# Substitutions in a minibinder against an actinomycete DUF222 protein

The target was a DUF222 domain-containing protein from Actinomycetes. Its site consisted of a largely nonpolar helical surface and an adjoining loop.

Target sequence: MAIYYDQPIGKVRLLIADLDESAPILTDEHITGYLDLNDSSVHRAAADALDAIATTESLLSKAIRTQDLATDGPKVATDLRKRAAQLRAKADADDAAAKDEPFFEIVPFASSFRPEGAEYRW

Starting minibinder, 67 residues: SNEQEMERLLEALERAVGEGTVEAYQRLLRDAQRTLAGPGNSVMMEIFLRLLIRLLERFIAEAEAQQ

Folding the sequences together gives this model.
């Protein structure tokens, strides 16, 4: 499997570090599903994927731990969820910046502006 | 349901780790592979099965290296 990092699927793989072309954690179909669920937001799709992986890591670690095996699985799951939260926060910030930019600031303020009040003598 | 299958496989993993033998891990690996190849798996279930298979392959390799 080849990874195309200039495409949304490849960008999601980069964000979740699923880069082993011979043994991917998620299929292209999984990642496409996450993108569809998130309106093609790469960051939010990656966050959902990290949460799913974190949940699975937690379950596997718990099952192993009952047999006195030491694992770092709970820390891994916590780190993945933290990364997921950071990706969502980034996406939220980007959306907020795009939404809060007033249209008026894009229109040339330019000196072209006639002050209507100034034409009104009082 | 996928949730019931996941719980079954987690319990099987606990048993396999408790036995700690290559044979026990291989039996669960085949079960997980059959389940993954079957129909009706949710996205979460497929991710779970792929990670479980990778974990079992690692346990088998480690156990065989100690022989």
């Amino acid at each position: 499997m080849a990874i195309y990092y200039d495409q949304p699927i490849g960008k999601v793989r980069l964000l979740i570090a699923d880069l082993d072309e011979s043994a991917p954690i998620l299929t292209d179909e999984h990642i496409t599903g996450y993108l569809d669920l998130n309106d093609s937001s790469v960051h939010r799709a990656a966050a959902d994927a990290l949460d799913a992986i974190a949940t699975t890591e937690s379950l596997l670690s718990k099952a192993i731990r009952t047999q006195d095996l030491a694992t770092d699985g709970p820390k891994v799951a916590t780190d993945l969820r933290k990364r997921a939260a950071q990706l969502r926060a980034k996406a939220d910030a980007d959306d907020a910046a795009a939404k809060d930019e007033p249209f008026f600031e894009i229109v040339p303020f330019a000196s072209s502006f006639r002050p209507e009040g100034a034409e009104y003598r009082w | 349901s996928n949730e019931q299958e996941m719980e079954r496989l987690l319990e099987a993993l606990e048993r396999a780790v408790g036995e700690g033998t290559v044979e026990a891990y291989q039996r669960l690996l085949r079960d997980a592979q059959r389940t993954l190849a079957g129909p009706g798996n949710s996205v979460m279930m497929e991710i779970f099965l792929r990670l479980l298979i990778r974990l079992l392959e690692r346990f088998i390799a480690e156990a065989e290296a100690q022989q």

On the target, the helical part of the site included His30, Tyr34 and the stretch from Ala52 to Ile64, while the loop ran from Asp20 to Thr27. The binder faced it with helices 1 and 3. Nothing was measured at the bench: all structures and outcomes were computed. Each step was made from, and compared with, the best design so far, called the working design.

## Step 1: L10V and R50W

Binder Leu10, on helix 1, rested against target Leu59 and Leu60, while binder Arg50, on helix 3, only grazed the target's loop and His30. The variant came out far behind in the prediction and had no reliable placement. The shorter valine may have lost reach, or tryptophan may have crowded the loop.

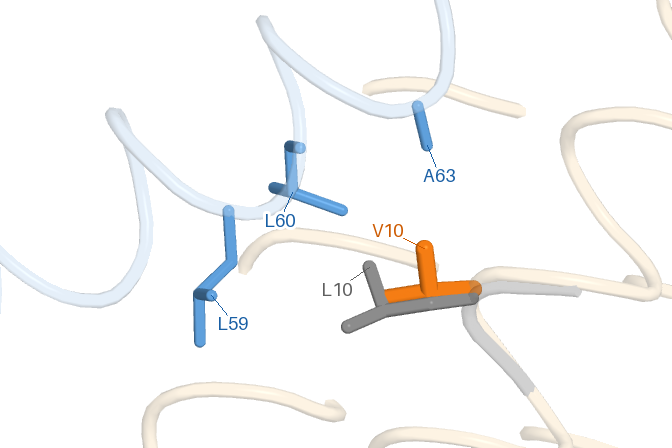
L10V laid onto the earlier pose, with the old side chain gray, the new one orange, and target Leu59, Leu60 and Ala63 blue. The close-ups each come from a single predicted structure, whose polar contacts are dashed; the description keeps to bonds found in a majority of the models.

## Step 2: M44L and R54Y

On binder helix 3, Met44 touched target Ala52, and Arg54 lay against target Ile25 while hydrogen bonding to the backbone of target Ala23. This pair underperformed badly in silico, leaving the binding mode uncertain. Tyrosine plausibly could not reproduce arginine's backbone bond, although the branched leucine may also have fitted poorly.

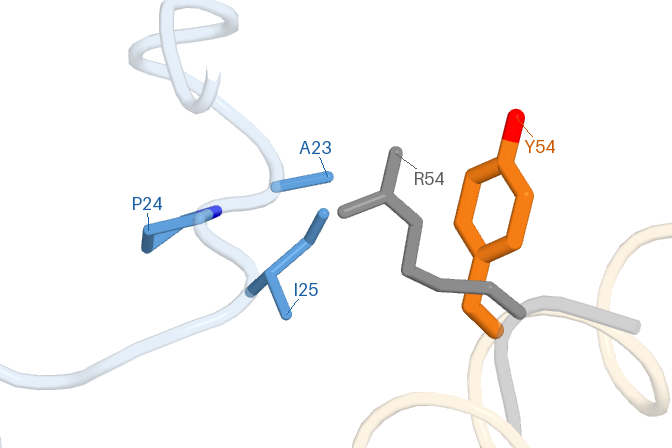
R54Y beside target Ala23, Pro24 and Ile25.

## Step 3: E14M and L51S

Binder Glu14, on helix 1, contacted target Ala63 and made a backbone hydrogen bond to target Gln67. Binder Leu51, on helix 3, spanned target Ile25 and Thr56. The prediction put this variant far behind, without a dependable complex. Serine may have been too small for that space, but its effect could not be separated from methionine's.

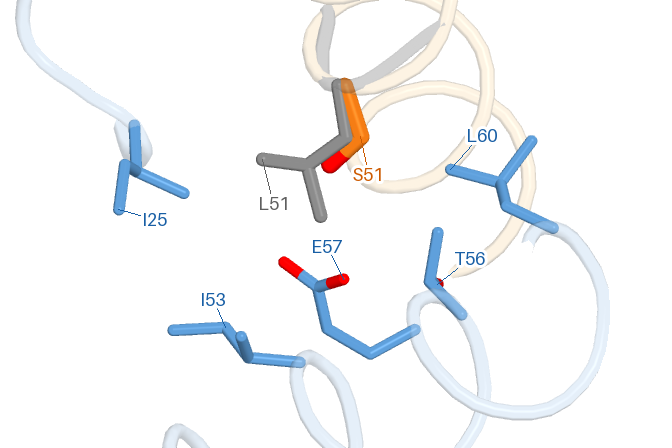
L51S overlaid on the earlier pose, among target Ile25, Ile53, Thr56, Glu57 and Leu60.

## Step 4: G18N and R50W

Gly18, on binder helix 1, just brushed target Gln67, and binder Arg50 skimmed the target's loop. In silico, the variant greatly underperformed the starting design, and no convincing arrangement emerged. Sharing R50W with step 1 made tryptophan a suspect, though it was never tested alone.

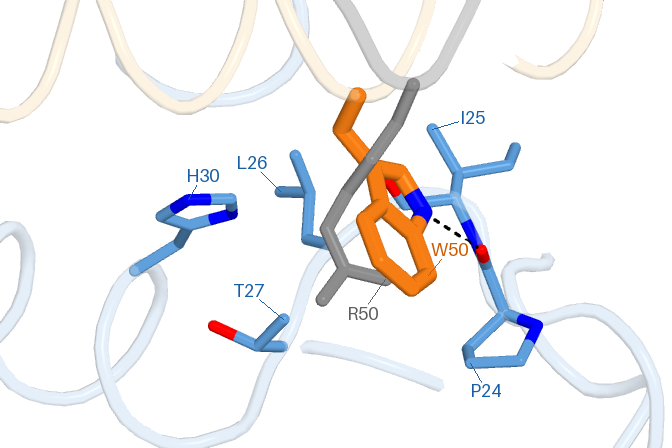
R50W near target Pro24, Ile25, Leu26, Thr27 and His30.

## Step 5: E14Q and M44Q

These substitutions replaced binder Glu14, which met target Ala63 and Gln67, and binder Met44, which leaned on target Ala52. The variant came out ahead in the prediction and became the working design.

Binder Gln14 kept the Ala63 contact without the bond to Gln67. Binder Gln44 formed hydrogen bonds to target Thr56 and the backbone of target Ala52. Glutamine offers roughly methionine's reach with an amide that both donates and accepts hydrogen bonds. That was a likely source of the gain, although removing the charge at position 14 may also have helped.

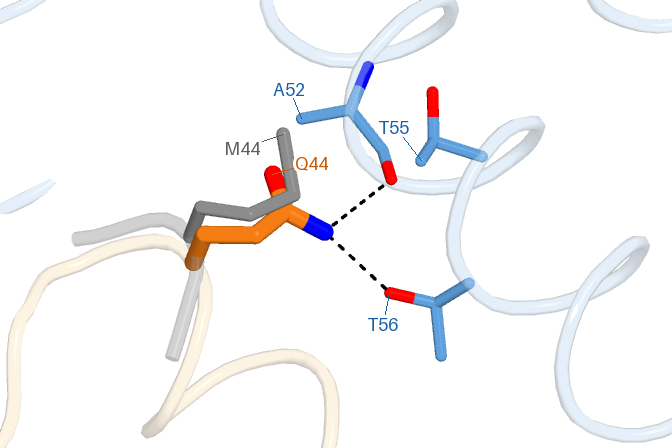
M44Q with target Ala52, Thr55 and Thr56.

## Step 6: L55G

In the working design, Leu55 on binder helix 3 sat against target Leu60. Changing it alone left the variant far behind in the prediction. Glycine held no consistent target contact, and a new hydrogen bond from binder Gln14 to the backbone of target Ala63 did not compensate. The substitution probably cost both nonpolar packing and helix stability.

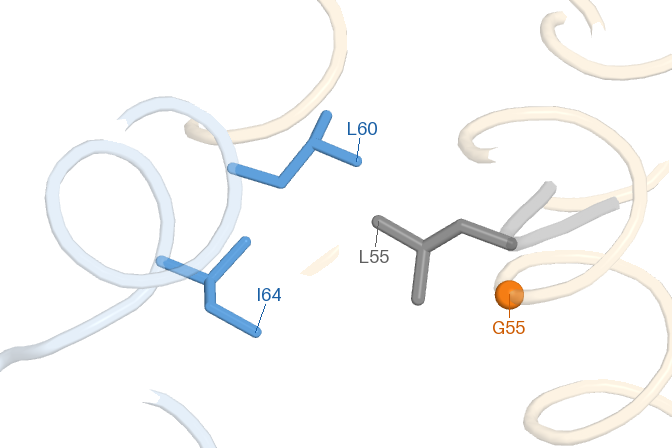
L55G opposite target Leu60 and Ile64.

## Step 7: I47F and F59I

On binder helix 3, Ile47 nestled against target Leu26 and Ile53, and Phe59 covered target Ile64. Together the substitutions underperformed by a wide margin in silico.

Binder Phe47 additionally reached target Ile25, His30 and Ala52, but the hydrogen bonds from binder Gln44 and Glu46 disappeared. Binder Ile59 only grazed target Leu69. The ring at 47 may have pushed neighboring polar groups out of position while the smaller residue at 59 gave up useful packing.

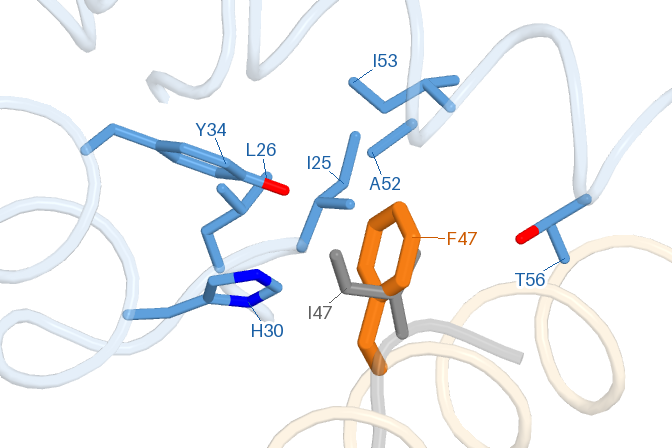
I47F surrounded by target Ile25, Leu26, His30, Tyr34, Ala52 and Ile53.

## Step 8: L10Q and Q14F

Both positions lay on binder helix 1, where Leu10 met target Leu59 and Leu60, and Gln14 met target Ala63. The result fell far behind in the prediction and could not be placed with confidence. A polar amide was probably a poor partner for the target's leucines, and phenylalanine may have added awkward bulk.

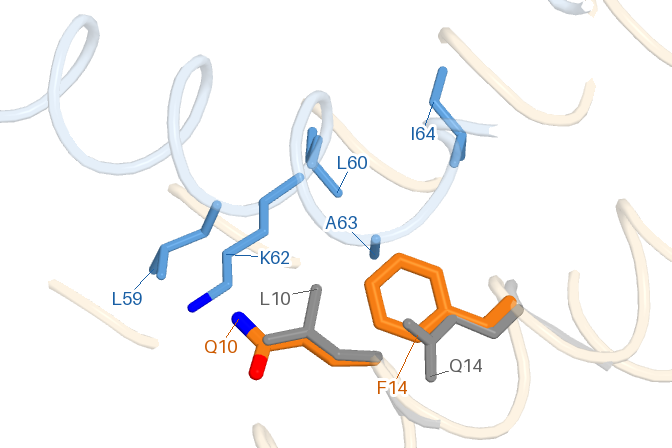
L10Q and Q14F superimposed on the earlier pose, by target Leu59, Leu60, Lys62, Ala63 and Ile64.

## Step 9: Q14V and F48Y

Binder Gln14 bordered target Ala63, and Phe48, on binder helix 3, pressed against target Thr56 and Leu60. The variant underperformed heavily in silico, with no settled binding geometry. Burying tyrosine's hydroxyl may have been costly, though valine's weak preference for helices offered another explanation.

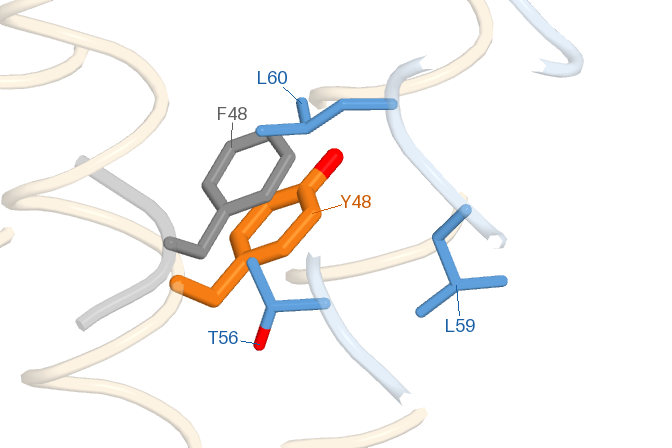
F48Y next to target Thr56, Leu59 and Leu60.

## Step 10: L10Y

This step changed only binder Leu10, the neighbor of target Leu59 and Leu60. Tyrosine came out far behind in the prediction. It touched target Leu59 and Ala63 but no longer Leu60, suggesting that the larger, flat ring could not settle where leucine had.

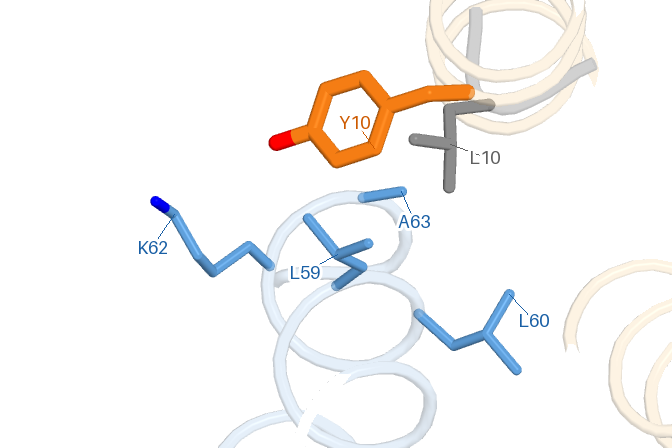
L10Y alongside target Leu59, Leu60, Lys62 and Ala63.

## Step 11: L51D and E57R

Binder Leu51 contacted target Ile25 and Thr56, whereas the binder's own Glu57, also on helix 3, had no lasting target contact. The pair outperformed the working design in silico, and both substitutions were carried forward.

Binder Asp51 lay against target Thr56 and Leu60, close to the like charge of target Glu57, and binder Arg57 stayed off the interface. Elsewhere, binder Arg50 gained a hydrogen bond to the backbone of target Ile25 and contact with target Thr27. Binder Gln44 reached target Thr55, while binder Glu46 lost its packing against target His30. Better engagement of the loop may have outweighed the repulsion, but the contacts did not show which substitution helped.

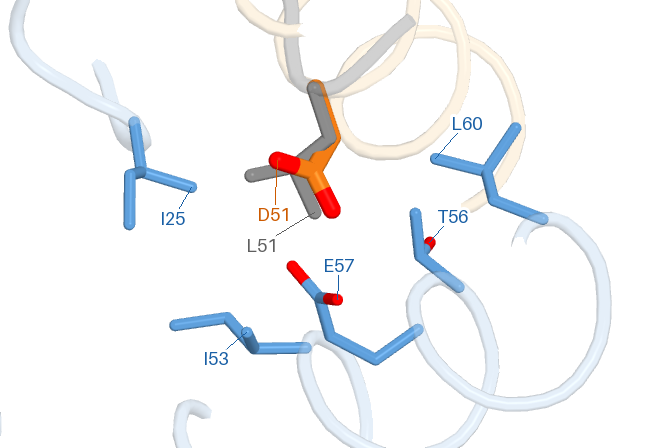
L51D amid target Ile25, Ile53, Thr56, Glu57 and Leu60.

## Step 12: I47V and D51R

Binder Ile47 now touched target Leu26 and Tyr34, and binder Asp51 sat by target Thr56, Leu60 and Glu57. In the prediction, this variant finished far behind.

Binder Arg51 formed a salt bridge with target Glu57 and met target Ile25 and Thr56, while binder Val47 contacted target Leu26 and Ile53. However, binder Arg50 and Gln44 lost the contacts gained in step 11. The charge pairing apparently could not offset those losses or the smaller side chain at 47.

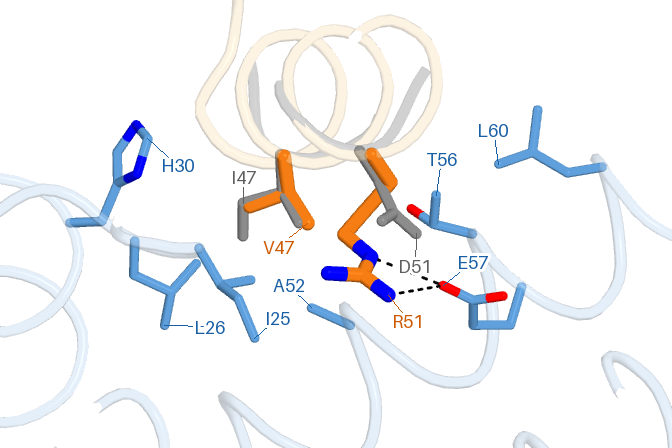
I47V and D51R with target Ile25, Leu26, Thr56 and Glu57.

## Step 13: G18Y and R50Y

Binder Gly18 had no regular target partner, while binder Arg50 hydrogen bonded to the backbone of target Pro24 and Ile25 and rested on target Thr27. The variant underperformed severely in silico and lacked a trustworthy pose. Tyrosine probably could not replace arginine's several donor groups, though a ring at 18 may have contributed.

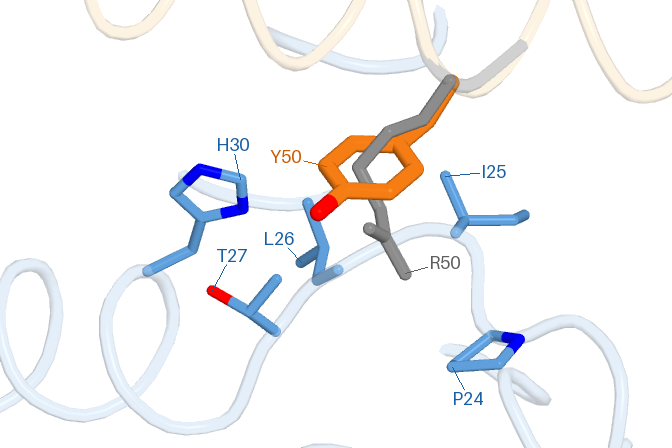
R50Y mapped onto the earlier pose, near target Pro24, Ile25, Leu26, Thr27 and His30.

## Step 14: M6R and I47K

Met6, on binder helix 1, made only glancing contact with target Leu59, and binder Ile47 was tucked against target Leu26 and Tyr34. The pair came out far behind in the prediction, with its placement unresolved. Putting lysine's charge among nonpolar groups seemed the likelier cause, but Arg6 could not be excluded.

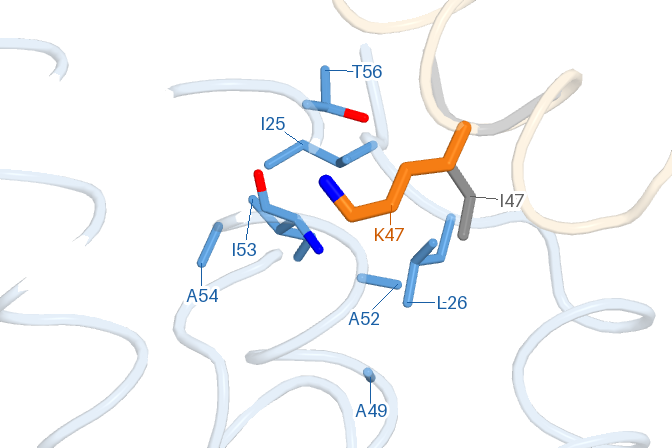
I47K laid over the earlier pose, among target Ile25, Leu26, Ala49, Ala52 and Ile53.

## Step 15: Q44D and I47A

Binder Gln44 hydrogen bonded to target Thr56 and the Ala52 backbone and touched target Thr55. Binder Ile47 adjoined target Leu26 and Tyr34. Replacing both made the design greatly underperform in silico, and no reliable complex resulted. Aspartate is shorter and lacks the amide donor, and alanine fills little space, so either could have undermined this patch.

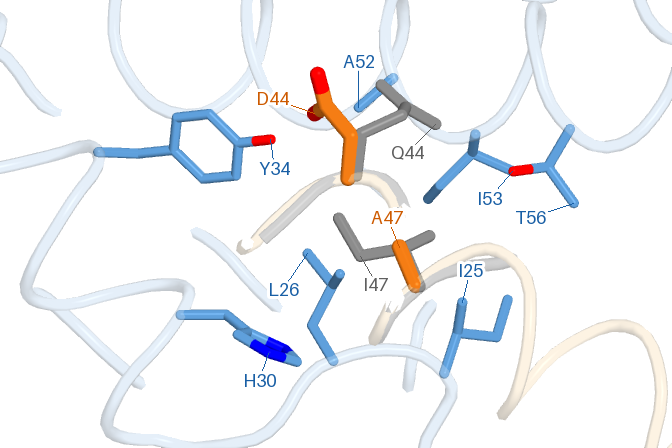
Q44D and I47A on the earlier pose, with target Leu26, Tyr34, Ala52, Ile53 and Thr56.

## Step 16: V43A and E46S

These residues of binder helix 3 both engaged target His30, Val43 through packing and Glu46 through a hydrogen bond. The prediction placed the variant far behind. Both shorter side chains scarcely reached the histidine, and binder Arg50 lost its bond to target Ile25 and its contact with target Thr27. Support around the histidine may therefore have helped position the binder along the loop.

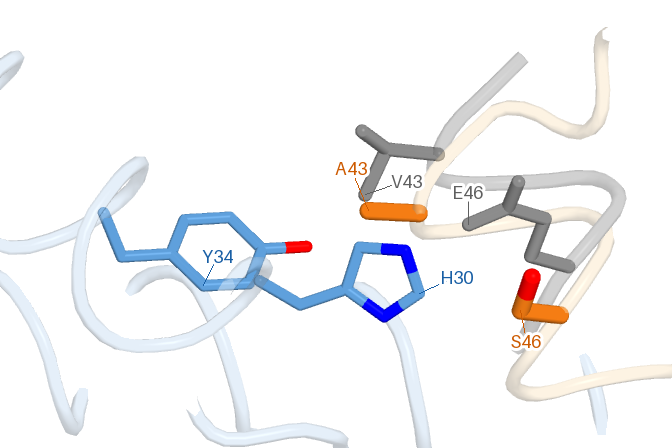
V43A and E46S facing target His30 and Tyr34.

## Step 17: V17L and I47R

Val17, on binder helix 1, contacted target Ile64 and Leu69, while binder Ile47 met target Leu26 and Tyr34. This combination underperformed sharply in silico and gave no credible pose. As in step 14, a buried charge at 47 was a plausible cause, although the larger leucine might also have interfered.

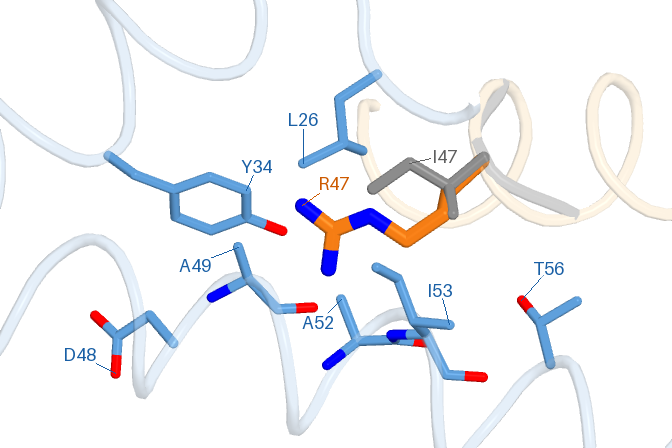
I47R near target Leu26, Tyr34, Asp48, Ala52 and Ile53.

## Step 18: D51M

Binder Asp51 lay against target Thr56 and Leu60, with its carboxylate near target Glu57. Methionine came out ahead in the prediction and entered the working design.

Binder Met51 stretched across target Ile25, Ile53, Thr56 and Glu57, although binder Gln44 lost touch with target Thr55. As the only substitution, it earned the credit. Its flexible, uncharged chain probably relieved the repulsion while filling the space between the target's loop and helix.

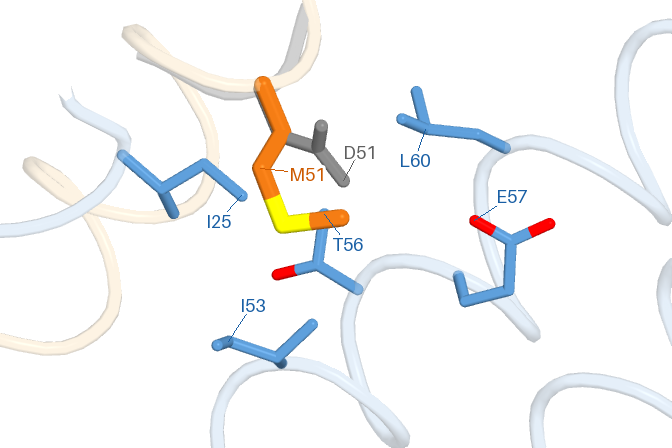
D51M among target Ile25, Ile53, Thr56, Glu57 and Leu60.

## Step 19: Q14E and M51L

Binder Gln14 touched target Ala63, and binder Met51 contacted target Ile25, Ile53, Thr56 and Glu57. With both returned to their starting residues, the variant underperformed by a large margin in silico.

Binder Glu14 still met target Ala63, but binder Leu51 reached only target Ile25 and Thr56. Binder Leu10, Phe48 and Arg54 also lost their respective interactions with target Ala63, Leu60 and Ala23. Leucine's shorter reach, the restored charge or both may have shifted how the binder sat.

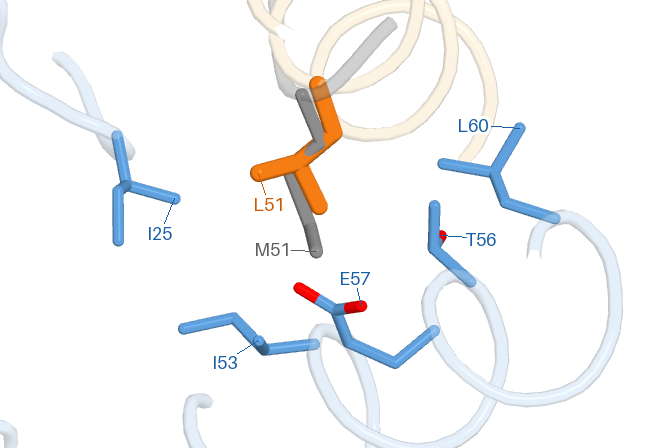
M51L beside target Ile25, Ile53, Thr56, Glu57 and Leu60.

## The final design

The best design was that of step 18, carrying E14Q, M44Q, L51M and E57R. It came out far ahead of the start in the prediction, with a confidently modelled interface.

Final sequence: SNEQEMERLLEALQRAVGEGTVEAYQRLLRDAQRTLAGPGNSVQMEIFLRMLIRLLRRFIAEAEAQQ

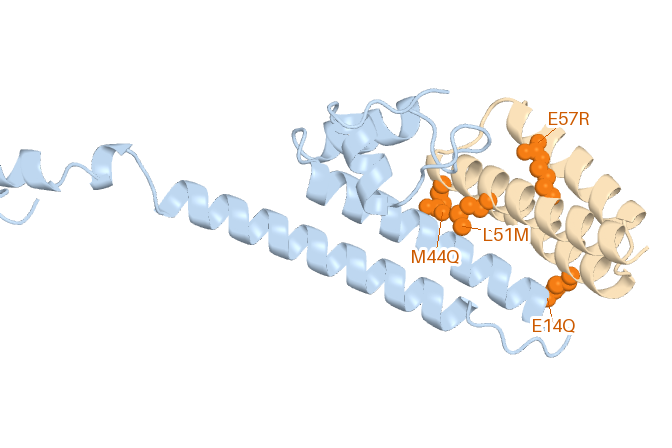
The final complex, with the target pale blue, the binder pale orange and side chains differing from the start as orange spheres.

## What this target wanted from a binder

The predictions favored nonpolar cover over target Leu59, Leu60, Ala63 and Ile64, supplied by binder Leu10, Leu13, Val17, Phe48, Leu52, Leu55 and Phe59. Single substitutions supported leucine over tyrosine at binder position 10, leucine over glycine at 55, and long, neutral methionine over aspartate at 51. A medium-sized aliphatic residue appeared to suit position 47, although every alternative there came with a second substitution.

Around that core, the predictions favored polar binder side chains long enough to hydrogen bond: Gln44 to target Ala52 and Thr56, Glu46 to target His30, and Arg50 and Arg54 to the backbone of the target's loop. Neutral Gln14 accompanied every improvement but was never isolated.

On the less certain evidence of paired substitutions, the things to avoid in the binder were aromatic rings at 50 and 54, charge or a change of size at 47, added polarity at 10 and 48, and shorter side chains at 43, 44 and 46. Neither broader contact nor a new salt bridge improved predicted binding when neighboring hydrogen bonds were lost.